Client: An arginine on one helix of my target, a STAS/SEC14 domain-containing protein, sits among several residues of my nanobody's CDR3 loop. How does the interface form around it?

The target sequence is MPIQRHTDQAKRLTILTATGEVLVDEIVEVVSAFKDDLPALNILWDFRKAYLTESFESEFTRGIAKLAKTSVGLRRDGKTAYVASSDLVFGMCRMFTTQLGLEGALHSTMVFREMDEALKWLCD

The starting nanobody is QVQLVETGGGLVQAGGSLRLSCAASGSTFSIIQMGWFRQAPGKEREFVATINWIGGSTYYADSVKGRFTISRDNGKNMVYLQMHSLKPEDTAIYYCAALGVSRGYAGNEFDYWGQGTQVTVSS

In silico complex, binder last:
């Protein structure tokens, strides 16, 4: 399913919403497009209605490598939040973002289970 | 809530081999990733290797690729670091670390850390 993008200018926030099965290549495509269509200062990935399958797990390593290369050139000052209700999606978000940090992609990132807590953190 | 204990450190000659072990205990059902980090005197702690609980994928720092292997024991909360072709620059305190799921929110840093085990490689 395509990831939907919406920017709330008043909150300086770009929301990326995934519904249904999420593929690693969908995430890579969205992030790769940031250089041509800049997001707002802050980013929220809404995975509350998303699920992951074996296809995501099999591409996890390749996705990390692709995003690490892309992220090195796109350092950002803003915050990025992920919202994931299920343990599986939450855990995958944590593993994904933690490994990207180890590969040198540096910016402020948090994974939440609740949307309201993510929005609060993004606004300081 | 999770305790990590490293064993297997010691003194070894350059070119030698060593195997580190890490045992996790406590609330281990929530662990989703484990790894090894190291810190040499006067340097920042650096990533060495990680292994995902889901899917079993492994990742290595460039400085250790081809020489070090991370693995886990089937059905146990044990992680190993097999080190071959050791160099003096591998001398460091090696730390086991674990990443878990939380109920609320979590940053991108590992949650649990062991006390470390010394590895010294003589030239």
């Amino acid at each position: 399913m395509p990831i939907q993008r919406h920017t709330d200018q008043a909150k300086r926030l770009t929301i990326l919403t995934a519904t249904g099965e999420v593929l690693v290549d969908e995430i890579v495509e969205v992030v790769s497009a940031f250089k041509d269509d800049l997001p707002a200062l802050n980013i929220l990935w809404d995975f509350r209605k998303a699920y992951l399958t074996e296809s995501f797990e099999s591409e996890f390593t390749r996705g990390i490598a692709k995003l690490a290369k892309t992220s090195v050139g796109l350092r950002r000052d803003g915050k990025t939040a992920y919202v994931a209700s299920s343990d599986l999606v939450f855990g995958m978000c944590r593993m994904f973002t933690t490994q990207l940090g180890l590969e040198g992609a540096l910016h402020s990132t948090m994974v939440f289970r609740e949307m309201d807590e993510a929005l609060k953190w993004l606004c300081d | 809530q999770v305790q990590l204990v490293e064993t297997g450190g010691g003194l070894v000659q350059a070119g030698g081999s060593l195997r580190l072990s890490c045992a996790a205990s406590g609330s281990t059902f929530s662990i989703i990733q484990m790894g090894w980090f190291r810190q040499a005197p006067g340097k920042e702690r650096e990533f060495v290797a990680t292994i995902n609980w889901i899917g079993g994928s492994t990742y290595y720092a460039d400085s250790v690729k081809g020489r070090f292997t991370i693995s886990r024991d089937n059905g146990k909360n044990m992680v190993y670091l097999q080190m071959h072709s050791l160099k003096p620059e591998d001398t460091a305190i090696y730390y086991c670390a674990a990443l878990g799921v939380s109920r609320g929110y979590a940053g991108n840093e590992f949650d649990y850390w062991g006390q470390g085990t010394q590895v010294t490689v003589s030239s």

Consultant: Every structure and outcome here comes from computational prediction of the interface, not from measurement. Numbering runs sequentially along each chain, without an antibody scheme.

That arginine is target R94. It forms a salt bridge with binder D111 and hydrogen bonds with the CDR3 backbone. The same loop reaches target V111 and R113 through backbone-to-backbone bonds. CDR1 and CDR2 gather around target M95 and Q99, while the binder's framework residues F37 and F47 rest against target L102.

Client: What happens with Y59Q in CDR2 and D111Y in CDR3?

Consultant: The variant ranks far lower, so the starting design remains the baseline. Binder Y59 lies against target F60, T61 and Q99 and hydrogen bonds to T61, while D111 pairs with target R94. The changes remove both that ring and that negative charge. No reliable binding arrangement emerges, so either loss could be responsible.

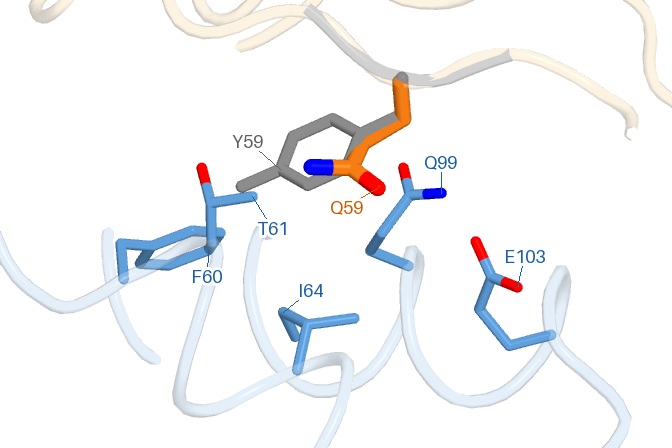
Y59Q is laid onto the earlier design's pose near target F60, T61 and Q99, with the old side chain gray, the new one orange and target residues blue. The close-ups each come from a single predicted structure, whose polar contacts are dashed; the text goes by what most predictions agree on, which may be fewer bonds.

Client: And R103Y, in CDR3?

Consultant: Computed binding stays about level, and the change is not kept. Binder R103 makes a backbone hydrogen bond to target R113, whereas tyrosine finds no consistent partner. That contact appears dispensable in this setting.

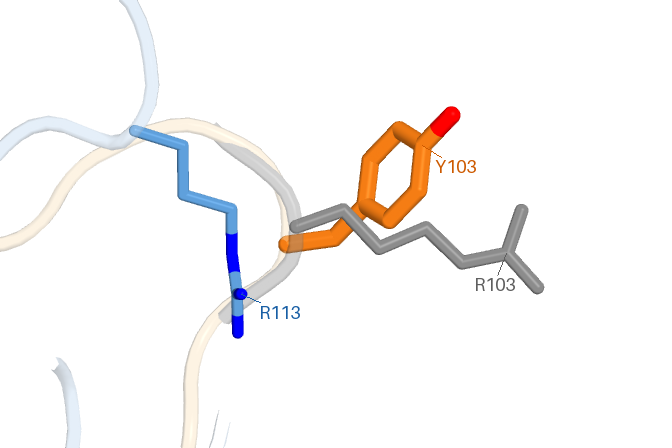
R103Y is shown beside target R113.

Client: How about S102T and G104N, on either side of it?

Consultant: This pair comes out ahead in the prediction and becomes the baseline. Binder position 102 loses its backbone bond to target R113, while 104 keeps its own. Binder R103 also comes close to target R94, bringing two positive charges together. These contacts don't explain the gain, and neither change can claim it alone.

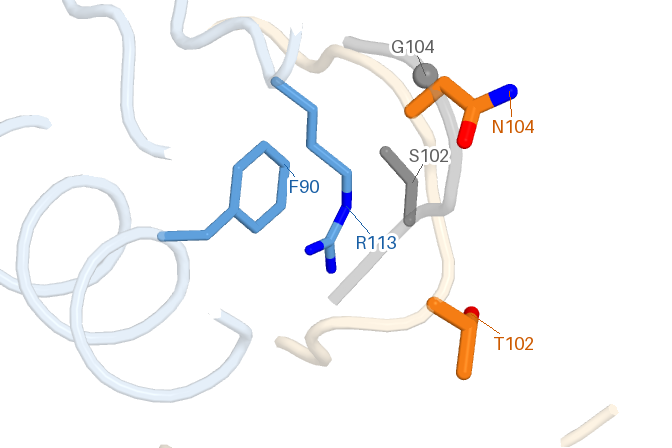
G104N and S102T appear with target F90 and R113.

Client: What does A106V do, further along the loop?

Consultant: It ranks lower, so alanine stays. Both residues touch target R94 and share a backbone hydrogen bond with target V111. With the contacts unchanged, one possibility is that valine's branched side chain fits less comfortably where the two backbones meet.

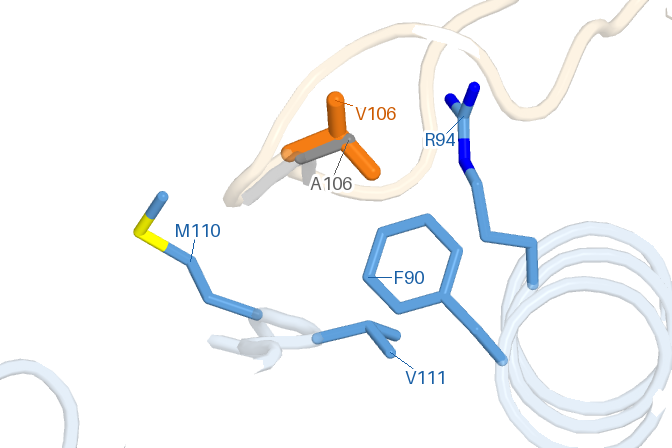
A106V is shown among target F90, R94, M110 and V111.

Client: Suppose Q33W in CDR1 is combined with Y105Q in CDR3?

Consultant: Computed binding goes down, and both are dropped. Tryptophan at binder position 33 touches target M95 and Q99 but lacks glutamine's hydrogen bond to Q99. Glutamine at 105 still meets target M110 and F112, though a polar amide probably suits those greasy neighbors less than an aromatic ring does. Either change could carry the cost.

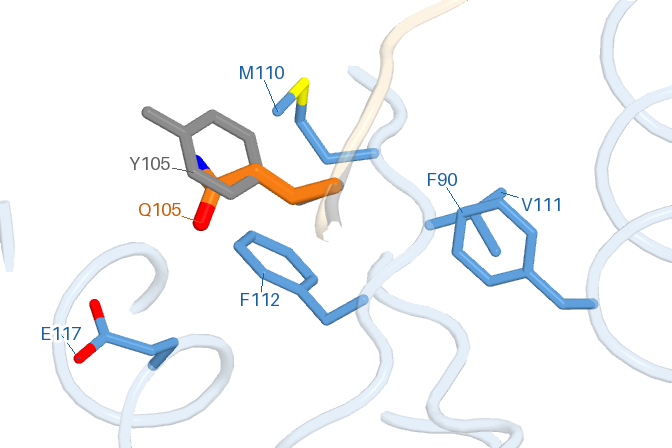
Y105Q is shown with target M110, V111 and F112.

Client: What about L99I with N104G, both in CDR3?

Consultant: The ranking hardly moves, and the baseline holds. Binder L99 touches target R94 and M95, while isoleucine touches R94 and T98. Glycine at 104 retains the bond to target R113, as a backbone interaction needs no particular side chain. Elsewhere, binder I54 leaves target E57, and binder R103 moves away from target R94. Small effects may be cancelling.

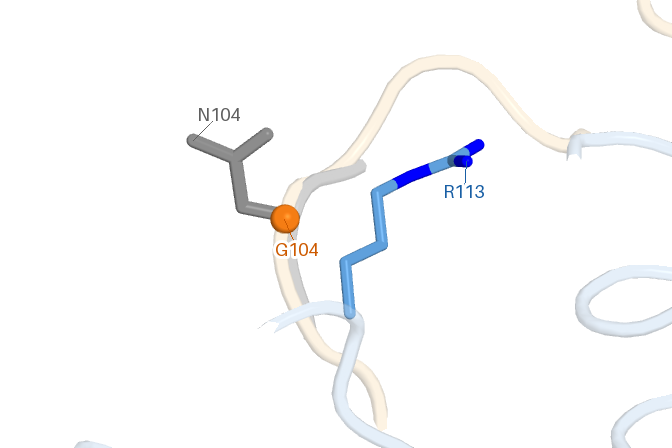
N104G appears next to target R113.

Client: In CDR2, how do N52L and S57P fare?

Consultant: They finish roughly even with the baseline and are not adopted. Leucine at binder position 52 adds target F60 to the existing M95 contact, while proline, like serine, only grazes the target. However, binder T50 loses its hydrogen bond to target Q99, and binder Y59 loses one to the backbone of target T61. Extra hydrophobic contact may offset those losses.

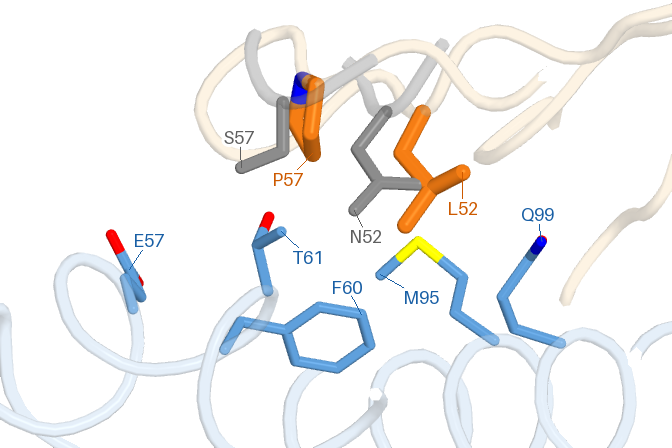
N52L and S57P are shown with target E57, F60, T61 and M95.

Client: And Y59K together with A106W?

Consultant: That variant falls far behind in the prediction and is discarded. It has no dependable pose, so I can only reason from the old contacts. Lysine removes the ring lying against target F60, T61 and Q99, and tryptophan adds great bulk beside target R94 and V111. Both positions also figure in earlier losing variants, so either is a plausible cause.

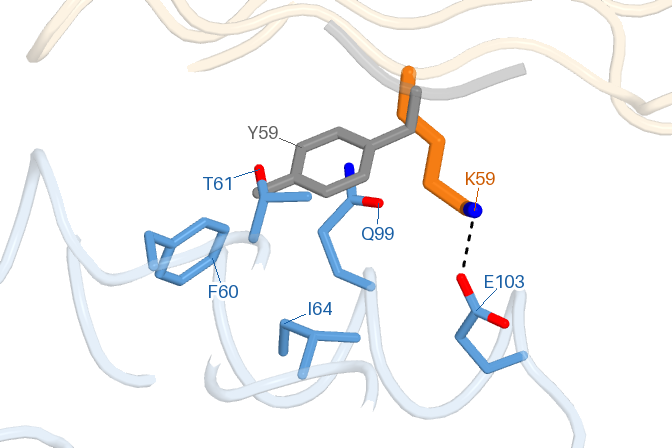
Y59K is shown with target F60, T61, I64 and Q99.

Client: What if two leucines go in, Q33L and G100L?

Consultant: The variant ranks lower, leaving the baseline as it is. Binder L33 cannot hydrogen bond to target Q99 through its side chain and only brushes target M95 and T98. Binder L100 preserves the backbone bond to target R94, while I54 loses contact with target E57. Position 33 may prefer glutamine, although neither replacement is tested alone.

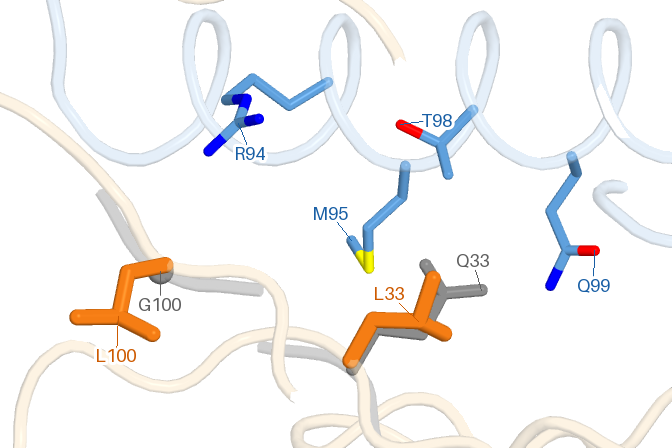
Q33L and G100L appear with target R94, M95, T98 and Q99.

Client: How does I32R in CDR1 compare?

Consultant: Computed binding goes up, and R32 joins the baseline. Isoleucine touches target G91 and M95, whereas arginine keeps only M95. CDR2 contacts shift too: binder N52 gains target E57 and F60, and the G55 backbone bonds to target E57, while binder Q33 and T50 lose their bonds to target Q99. A positive charge may suit the area near target D87, but no salt bridge is predicted there.

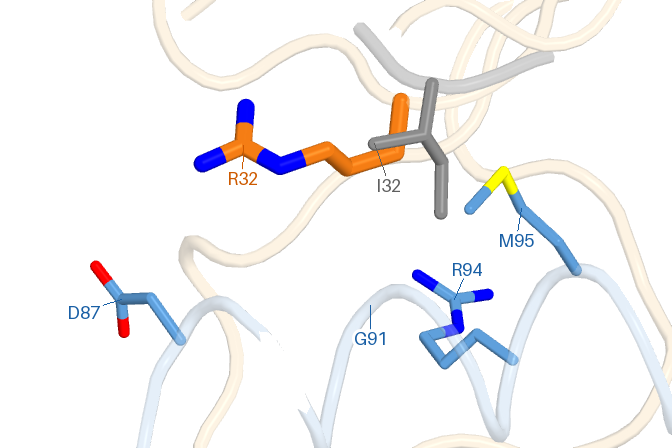
I32R is shown near target D87, G91, R94 and M95.

Client: What about S57K in CDR2?

Consultant: It makes little difference to the ranking, so serine remains. Binder S57 now has a backbone hydrogen bond to target E57, whereas lysine merely skims target E57, S58 and T61 without forming a salt bridge. Binder Q33 and T50 regain their bonds to target Q99 as other CDR2 contacts disappear, which looks like an even trade.

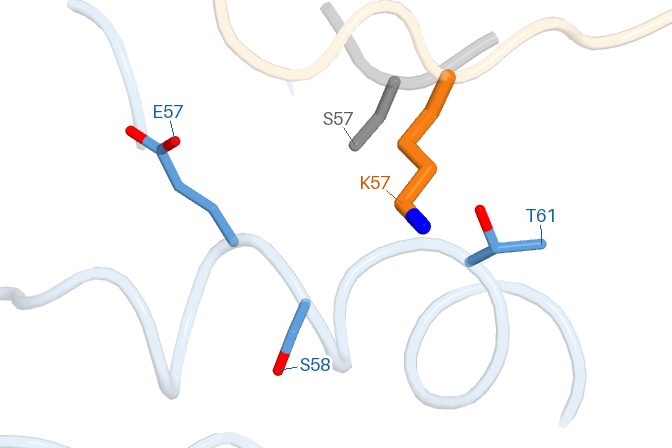
S57K appears beside target E57, S58 and T61.

Client: What does R32G do?

Consultant: Computed binding goes down sharply, so arginine is retained. Glycine scarcely reaches target M95, where arginine rests against it. Binder L99 shifts from target T98 to M95, binder V101 shifts from target D87 to G91, and binder S57 loses its bond to target E57. A substantial side chain at 32 seems to help seat the neighboring loops.

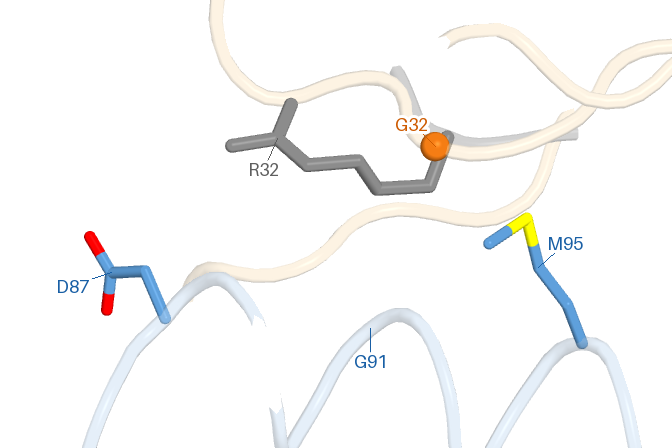
R32G is shown with target D87, G91 and M95.

Client: And N52L again, this time with G107R in CDR3?

Consultant: This combination ranks higher, and both changes carry forward. Binder G107 makes only glancing contacts, but R107 lies against target M110 and forms a backbone bond to target R94. Binder L52 keeps target F60 and M95, a fitting patch for leucine. Binder I54 gains target E57 and F60, and Q33 recovers its bond to target Q99, although CDR2 backbone bonds to target E57 vanish. The earlier neutral result with N52L points toward G107R, but that variant has a different partner change and baseline, so the credit stays shared.

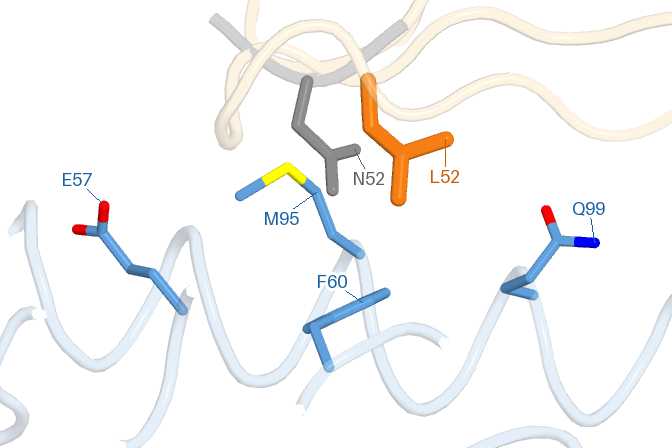
N52L is shown among target E57, F60, M95 and Q99.

Client: How does F110Y in CDR3 turn out?

Consultant: It comes out behind in the prediction, and phenylalanine stays. Both rings contact target T98. Elsewhere, binder Q33 gains contact with target M95, and binder Y59 loses its hydrogen bond to target T61. The added hydroxyl may be awkward to accommodate, nudging the interface.

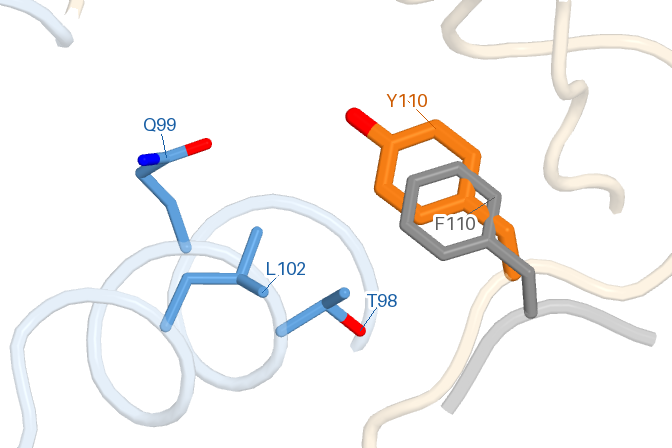
F110Y appears with target T98, Q99 and L102.

Client: And V101A, in the same loop?

Consultant: It ranks far lower and is set aside. Binder V101 nestles against target D87 and F90 and makes a backbone bond to target R113. Alanine holds none of these steadily, and binder Y59 also loses target I64. Valine's extra hydrophobic bulk probably anchors this stretch of CDR3 and positions its backbone.

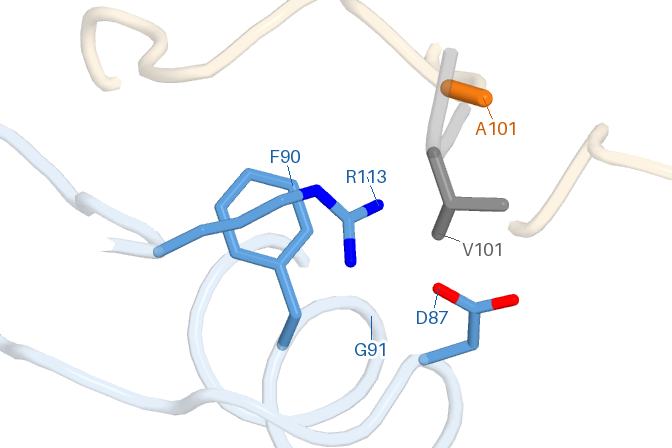
V101A is shown with target D87, F90, G91 and R113.

Client: What comes of L52I and Y59L in CDR2?

Consultant: Computed binding drops steeply, and neither is kept. Binder L59 touches target L102, giving up tyrosine's contacts with target T61, I64 and Q99, including the T61 hydrogen bond. Binder I52 keeps target M95 but trades F60 for T61 and I64, and binder I54 loses target F60, M92 and M95. Much of the CDR2 packing is disturbed, though the two changes cannot be separated.

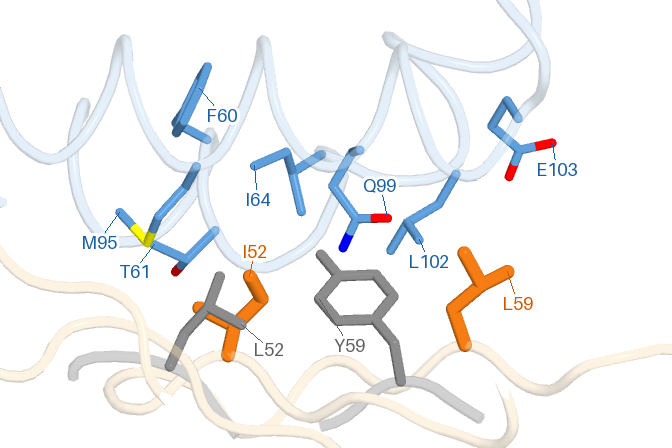
Y59L and L52I appear with target F60, T61, I64, M95 and L102.

Client: What about R32I in CDR1 with I54V in CDR2?

Consultant: The pair lands far behind in the prediction, so the baseline stands. Binder I32 touches target G91 and M95, as it does at the start. V54 keeps the same target partners as I54, namely E57, F60, M92 and M95, while binder Y59 loses target I64. Those modest differences don't explain so large a drop. Losing arginine fits the other results at 32, but the shorter valine may also matter.

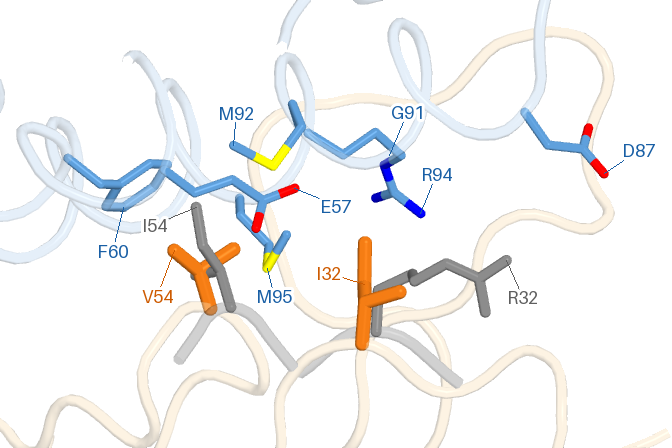
I54V and R32I are shown with target E57, F60, G91, M92 and M95.

Client: How do G100W and D111Q fare together in CDR3?

Consultant: They rank far lower, and the baseline is unchanged. Both original binder residues engage target R94, G100 through a backbone hydrogen bond and D111 through a salt bridge. The variant cannot be placed reliably on the target, so its contacts are unknown. Glutamine lacks the charge that pairs with the arginine, and tryptophan may crowd a spot that glycine leaves open, so either or both could explain the drop.

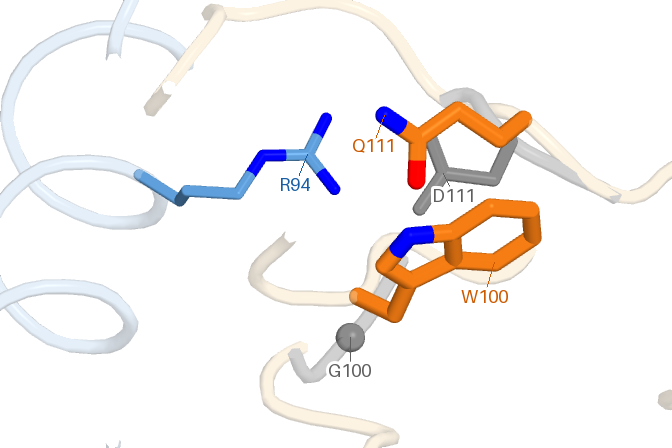
G100W and D111Q are laid onto the earlier design's pose beside target R94.

Client: Which design is best overall?

Consultant: The one carrying I32R, N52L, S102T, G104N and G107R. It ranks far higher than the start, and its interface is predicted with confidence.

Its sequence is QVQLVETGGGLVQAGGSLRLSCAASGSTFSIRQMGWFRQAPGKEREFVATILWIGGSTYYADSVKGRFTISRDNGKNMVYLQMHSLKPEDTAIYYCAALGVTRNYARNEFDYWGQGTQVTVSS

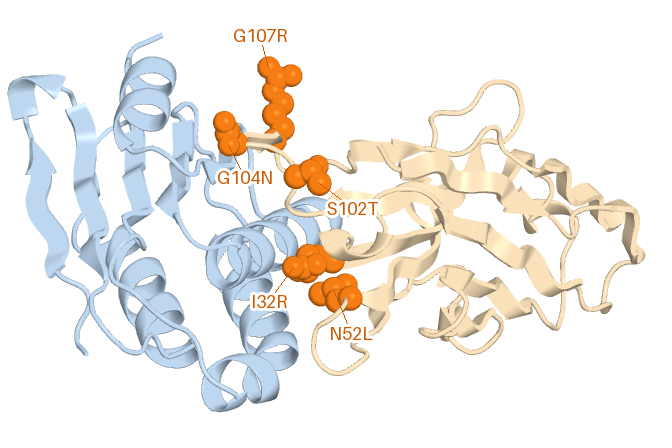
The whole final complex has the target in pale blue and the binder in pale orange, with side chains that differ from the start as orange spheres.

Client: So what does this target want from a binder?

Consultant: The predictions favor a CDR3 that surrounds target R94 with backbone hydrogen bonds and an acidic partner, binder D111, while bonding to the backbone of target V111 and R113. Single changes give the clearest preferences in the binder: arginine at 32 against target M95, valine at 101 against target F90, a small alanine at 106, and phenylalanine over tyrosine at 110.

Paired changes give less certain support to hydrophobic binder L52 and I54 over target F60 and M95, and to binder Y105 and R107 against target M110. They also favor polar binder Q33 facing target Q99, and binder Y59, which offers target T61 both packing and a hydrogen bond.

The predictions argue against shrinking binder 32 or 101 and against enlarging 106. Every variant replacing Y59 or D111 also ranks far lower, though always alongside another change. Binder 57, 103 and 104 appear more tolerant, but at the closely packed positions even a conservative change can lower computed binding.